# Mutating a nanobody against a fatty acid-binding protein

The target is putative fatty acid-binding protein 2, liver, from Eleutherozoa.

Target sequence: MPGAALNGKWVFDHGEGMDAVVKALNVPADKIPQDTNSTVDIKVNGDNITITTSFGGKTAESQMVIGQARAATELSRLSGKDVTGTPSWDGDKLVIQGAGGKGKIIREVVGGKLQVTFQFGDVSGKRIFNKA

Starting nanobody, numbered sequentially like the target: QLQLVESGGGLVQAGGSLRLSCTASGSTLAMGWFRQGPGKEREFVAVIILFEPAEYYVDSVKGRFTISRDNAKNTLYLQMNSLKSEDTAVYYCAAAGLEGGRLYPYWGKGTRVTVSS

Folding the sequences together gives this model.
């Protein structure tokens, strides 16, 4: 069953590659809090996937079906326009490819941790979560 | 080249409110506001990190200013409430934008906010 390891609740640990963004804008490091309350709850039922994210006291739910394009909120934020994304399995990785090559989000488990990778142009970042 | 266009500055009485807007012409990974008061260095005000809905503020504006964004319009907002004379500054929109696959800082021309006592 592809993506079975994704199932469960995950608690944010740290990000990688996010420094380039704050460095580009010269945001003071002490203004970027170390503590986040981010969680991700993933439910994989065959090709039906529900992802519930909690961030800063706000919760969002995303339901998706492998192979079916749907609104991709994260890719729309990055693009500055409405973008659809098509979820697919790459082995055990859940991949959401934005229409027209407008970015990609990859969710996978590596070493018992959830890694969420976003790619947009040549820039990428990664968010790492521990199993709750 | 990414363009940032600010609006919404003006003269306001202390305790009043203003809403600044900034429209970007392309893709960004973060957008924010900086300001430069008379005789001061440009300072950070607020930022949104766009690959996650994270918002950060300088301590002096917390609880008074709210940064937000309309994704479909690629427009950043700064709602400024309970304005004080020390908030008087030129406010600059800034973005970490992609050009040729690389990340660069981009700045608007600025919009002036004057808070009178």
């Amino acid at each position: 069953m592809p993506g079975a390891a994704l199932n469960g609740k995950w608690v944010f640990d740290h990000g990688e590659g996010m420094d380039a963004v704050v460095k580009a804008l010269n945001v003071p490091a002490d203004k970027i809090p170390q503590d986040t309350n981010s969680t991700v709850d993933i439910k994989v039922n065959g090709d039906n996937i529900t992802i519930t994210t909690s961030f800063g006291g706000k919760t969002a739910e995303s339901q998706m079906v492998i192979g079916q394009a749907r609104a991709a909120t994260e890719l729309s934020r990055l693009s500055g326009k409405d973008v659809t994304g098509t979820p697919s399995w790459d082995g055990d990785k859940l991949v959401i490819q934005g229409a027209g090559g407008k970015g990609k989000i990859i969710r996978e488990v590596v070493g018992g941790k959830l890694q969420v990778t976003f790619q947009f142009g040549d820039v990428s970042g990664k968010r790492i979560f521990n199993k709750a | 080249q990414l363009q940032l266009v600010e609006s919404g500055g003006g003269l306001v009485q202390a305790g009043g409110s203003l809403r600044l807007s900034c429209t970007a012409s392309g893709s960004t990974l973060a957008m924010g506001w900086f300001r430069q008061g008379p005789g001061k260095e440009r300072e950070f005000v607020a930022v949104i990190i766009l690959f996650e809905p994270a918002e950060y503020y300088v301590d002096s504006v917390k609880g008074r200013f709210t940064i937000s964004r309309d994704n479909a319009k690629n427009t950043l907002y700064l709602q400024m409430n309970s304005l004080k004379s020390e908030d008087t500054a030129v406010y600059y929109c800034a973005a970490a934008g992609l050009e040729g696959g690389r990340l660069y800082p981009y700045w608007g021309k600025g919009t002036r906010v004057t808070v009178s006592s």

Every structure and binding outcome here is computed rather than measured.

1. Once the binder takes F51K and P105L, it is predicted to bind far more loosely. F51 sits against the target's M18, L78 and F118, while P105 only grazes target A24. The variant cannot be placed reliably. Burying a lysine in that hydrophobic patch is a plausible cost, though losing the proline may also matter.

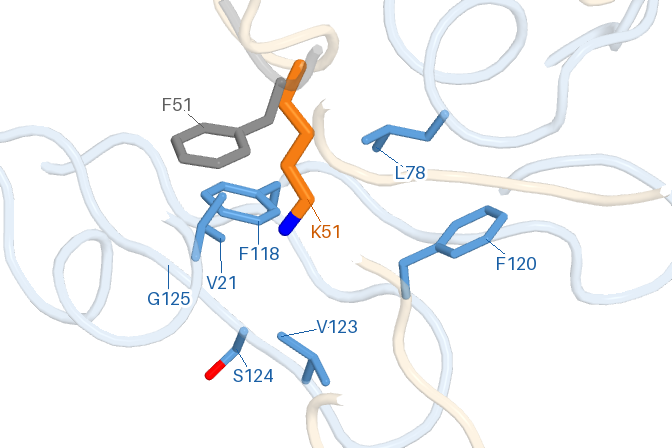
F51K laid onto the parent's pose near target L78 and F118, with the old side chain gray, the new orange and target residues blue. The close-ups each come from a single predicted structure, whose polar contacts are dashed; the text counts only contacts that most of the models share.

2. Should F51Y and E52Q be made, predicted recognition stays about the same. The tyrosine keeps the ring's contacts and adds target V21. Q52 loses target M18 and trades the salt bridge with target R127 for a backbone hydrogen bond. These shifts may offset each other, and the parent sequence stands.

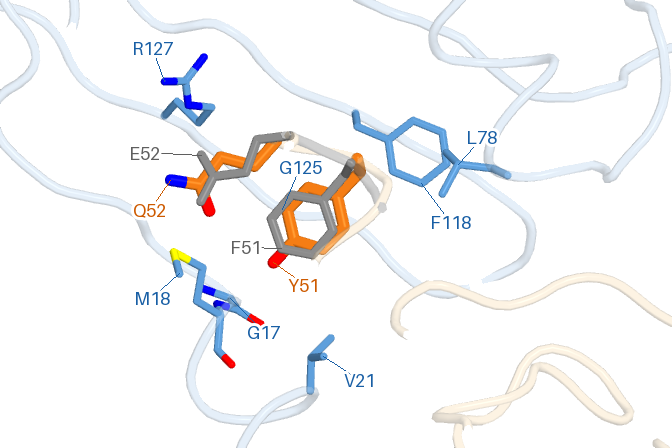
F51Y and E52Q beside target M18, V21, F118 and R127.

3. According to the model, L98I and Y104R leave binding essentially unaffected. Either isomer at 98 rests on the target's F120 and V123, and neither residue at 104 makes a lasting contact, so the target probably sees much the same surface. Neither mutation is kept.

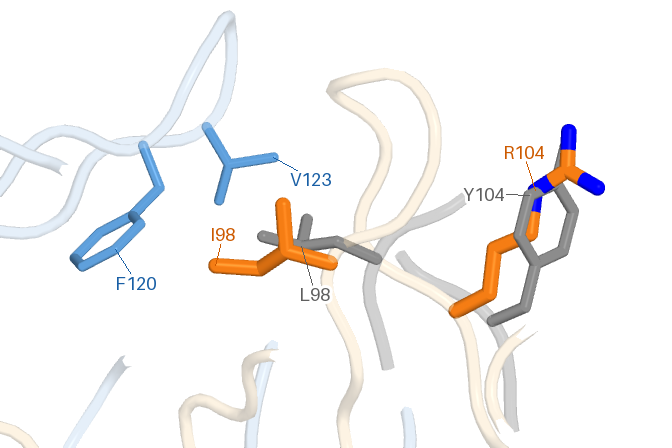
L98I and Y104R with target F120 and V123.

4. After I49Y and E55I, predicted affinity is higher, and this becomes the parent sequence. I49 brushes target V22, and the larger tyrosine also reaches lightly to V27 and I32. Position 55 gives up a marginal contact with target K58, while binder G101 gains a backbone hydrogen bond to target D122. The loops may seat better, but neither mutation can be credited alone.

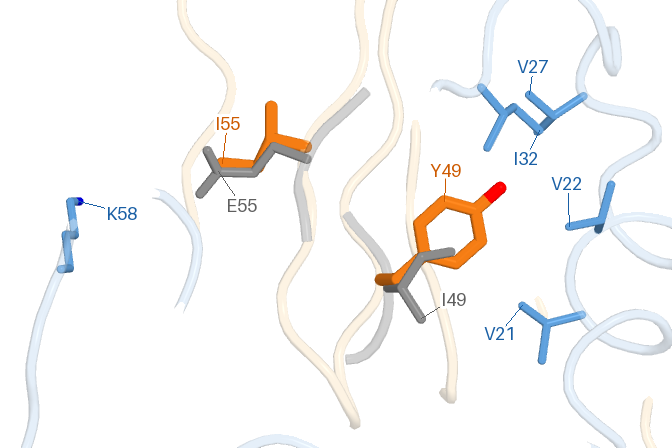
I49Y and E55I with target V22, V27, I32 and K58.

5. The modelled complex with the S27N, L98I variant is about as tight as with the parent sequence, which stays. N27 still skims the target's L78 and S79 but no longer F120, and I98 holds target F120 while letting go of V123. These small losses appear tolerable.

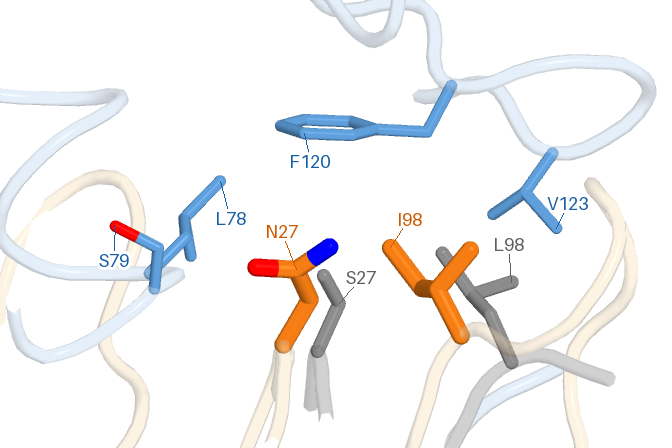
S27N and L98I with target L78, S79, F120 and V123.

6. With A30M and Y56I in place, the binder is predicted to hold far more loosely. M30 presses on the target's V21 and L25, where alanine hardly reached L25. I56 keeps target P33 but exchanges I32 for K31. Crowding at 30 or loss of the flat ring at 56 could be responsible, and both mutations are dropped.

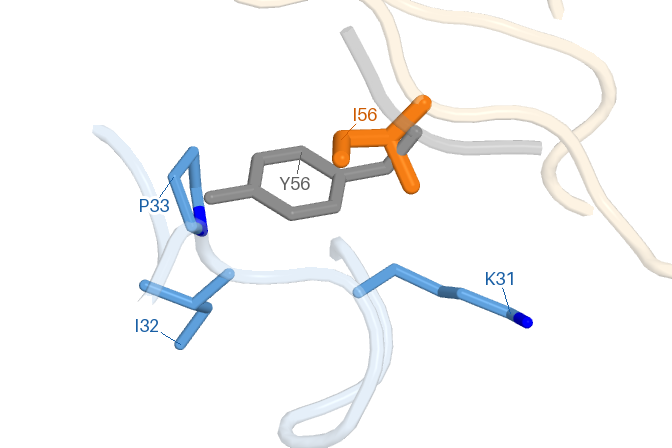
Y56I beside target K31, I32 and P33.

7. Should L29M and A54I be made, recognition is expected to continue much as before. Methionine takes over leucine's contact with target L78, and I54 adds target P33 to alanine's contact with F55. Binder K62 also approaches target K31, and their like charges may cancel any gain. The parent sequence is retained.

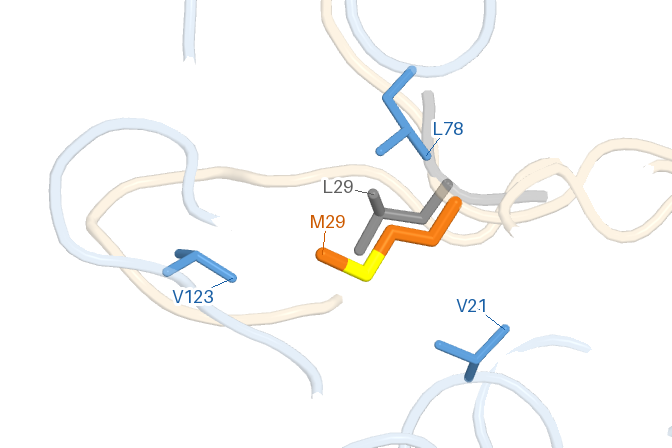
L29M among target V21, L78 and V123.

8. In the model, L29W and A96Y decrease binding sharply, leaving no dependable arrangement of the complex. In the parent sequence, L29 lies against target L78 and A96 against target V21 and L25. Large aromatics suit that chemistry, but there is probably too little room for one or both.

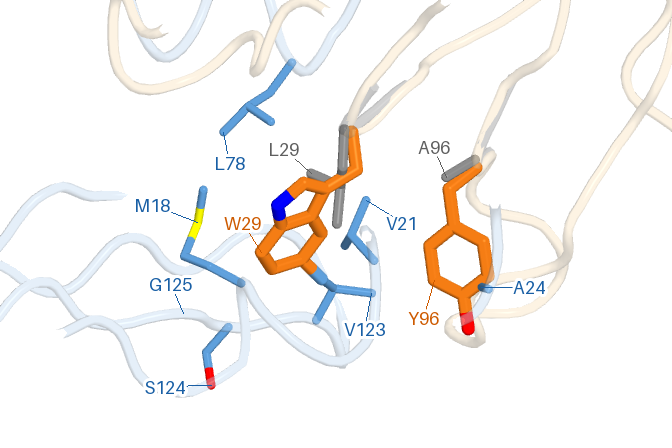
L29W and A96Y with target M18, V21, A24 and L78.

9. After L50M and L98I, computed affinity is much higher, and both enter the parent sequence. M50 preserves the backbone hydrogen bond and packing with target R77, and its flexible side chain also reaches L78. I98 retains target F120 and V123. Binder A30, F34 and Y49 gain contacts with target V21, V27 and K31, respectively, while losses include binder D59's salt bridge to K31. L98I appeared in earlier neutral steps, which points toward methionine without isolating it.

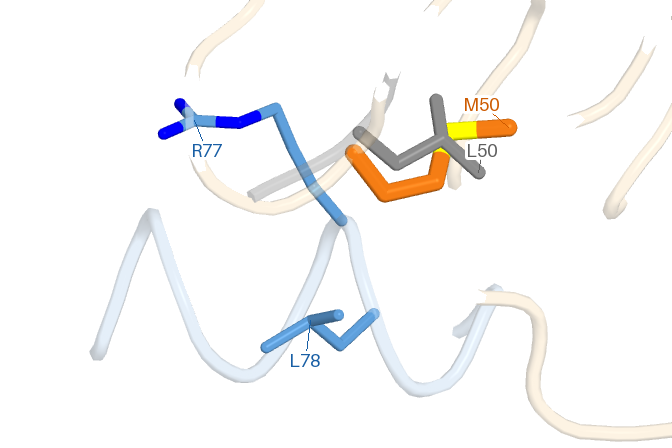
L50M beside target R77 and L78.

10. The complex with the A54L, L103D variant is predicted to be far weaker than with the new parent sequence, and its geometry is uncertain. L103 normally covers the target's A20 and V123, a nonpolar surface unlikely to repay the cost of desolvating aspartate. Extra bulk at 54, against target P33, may contribute.

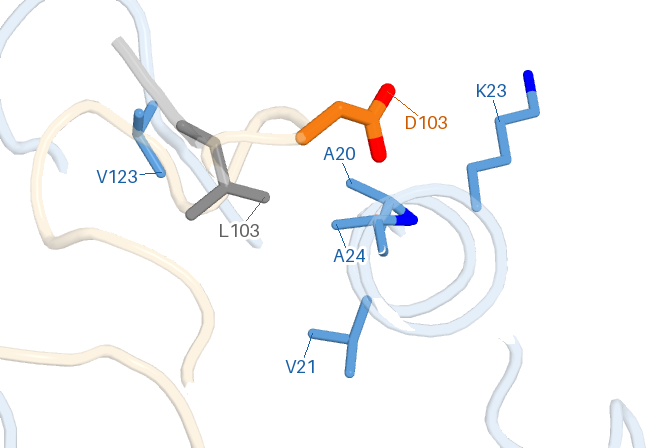
L103D laid onto the parent's pose near target A20, V21 and V123.

11. Once S27T and Y56W are introduced, modelled binding is far looser. T27 sits more firmly on the target's L78, S79 and F120. W56 keeps the hydrogen bond to the backbone of target I32 but loses P33, and binder L29 and A30 come away from target M18 and V21. The added bulk may lever the binder out of position.

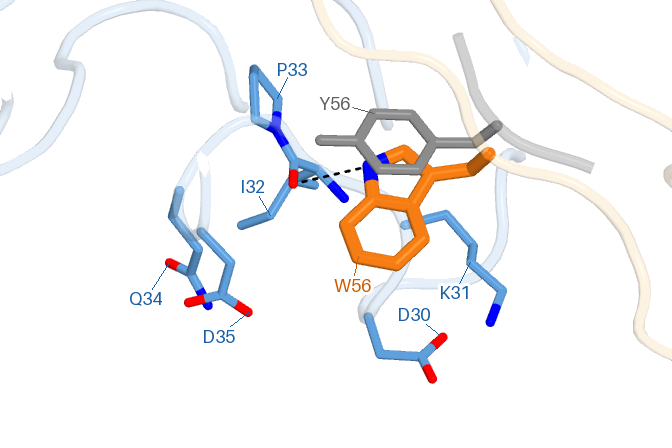
Y56W along target K31, I32 and P33.

12. Should S27V and T28F be made, recognition is predicted to deteriorate. Valine firms up serine's faint contacts with target L78 and F120, while F28 simply keeps the backbone hydrogen bond to L78. Binder L29 and F34 lose target M18 and V27, suggesting that a closer fit here costs packing elsewhere.

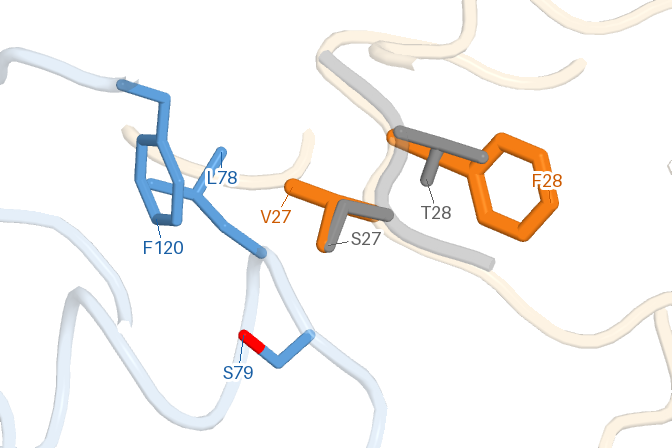
S27V and T28F beside target L78, S79 and F120.

13. According to the model, Y49L and I98L greatly decrease binding. In the current parent sequence, Y49 spans the target's M18, V21, K31, I32 and P33 and hydrogen-bonds to the K31 backbone. Leucine, shorter and without a hydroxyl, merely grazes V21. That looks costly, though the reversion at 98 also loses target V123.

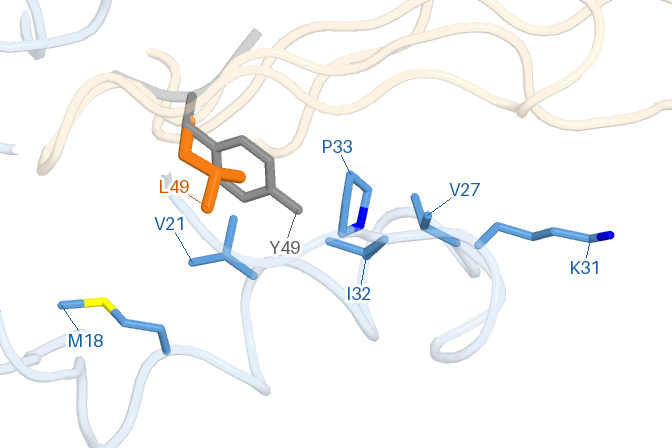
Y49L among target M18, V21, K31, I32 and P33.

14. After Y49Q and I98L, expected affinity is much lower. Glutamine can form hydrogen bonds, but here it settles on target V22 and reproduces none of the tyrosine's contacts. L98 keeps both target F120 and V123 this time, which strengthens the suspicion that losing the tyrosine is the main cost.

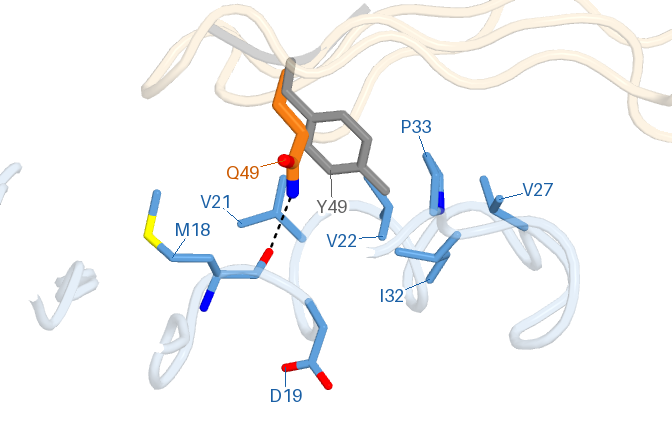
Y49Q with target M18, V21, V22 and I32.

15. The computed complex with the A94P, L103F variant is far less tight than with the parent sequence. P94 still meets target L25, but proline may distort the binder's strand. F103 keeps target A20 and shifts from V123 to V21, while binder A30 loses V21 and Y49 loses target M18. Either mutation could be unsettling this packing.

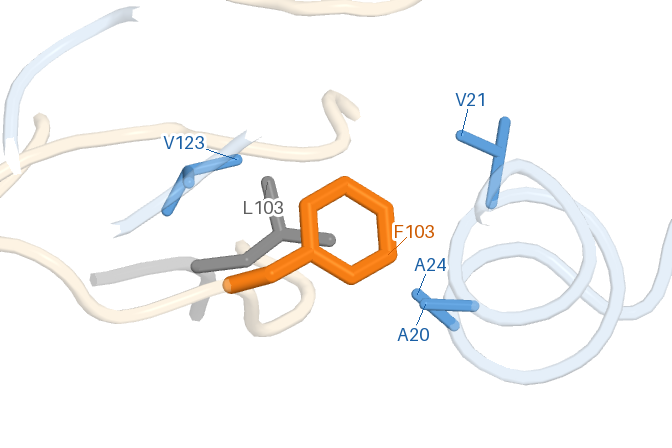
L103F among target A20, V21, A24 and V123.

16. Once it carries Y49Q and P105I, the binder is predicted to bind far more loosely, with no trustworthy placement on the target. The mutations remove the tyrosine that hydrogen-bonds to target K31 and the proline resting on target A24. The result fits a need for Y49, although an altered loop shape at 105 may add to it.

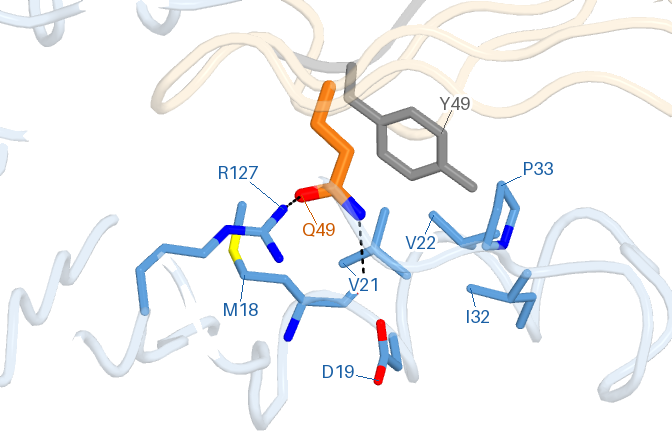
Y49Q near target M18, V21, I32 and P33.

The best design comes from step 9. It carries I49Y, L50M, E55I and L98I and is predicted to bind far better than the start, with a confidently modelled interface.

Final sequence: QLQLVESGGGLVQAGGSLRLSCTASGSTLAMGWFRQGPGKEREFVAVIYMFEPAIYYVDSVKGRFTISRDNAKNTLYLQMNSLKSEDTAVYYCAAAGIEGGRLYPYWGKGTRVTVSS

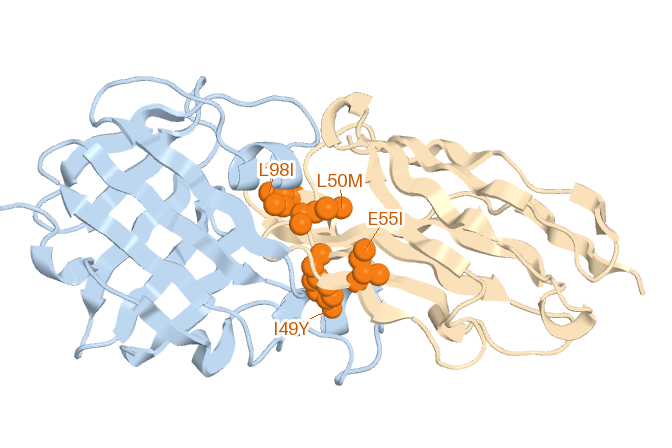
The final complex, with the target pale blue, the binder pale orange and the mutated side chains as orange spheres.

The predictions favor a closely fitted hydrophobic face, secured by hydrogen bonds to the target's backbone. Binder tyrosines at 49 and 56 supply both along target K31 to P33. Methionine at 50 suits target R77 and L78, an aromatic ring at 51 suits target F118, and aliphatic side chains at 98 and 103 cover target F120, V123 and A20. The backbones of binder T28 and G101 pair with the target's, while E52 and R102 form salt bridges to target R127 and D122, the former apparently replaceable.

The predictions also favor keeping binder positions 27, 30 and 96 small. They argue against charge at 51 or 103, proline at 94 and replacing Y49, Y56 or P105, though each warning rests on paired mutations. Extra local contact tends to bring no predicted benefit when packing on the target's helix around M18 and V21 is lost with it.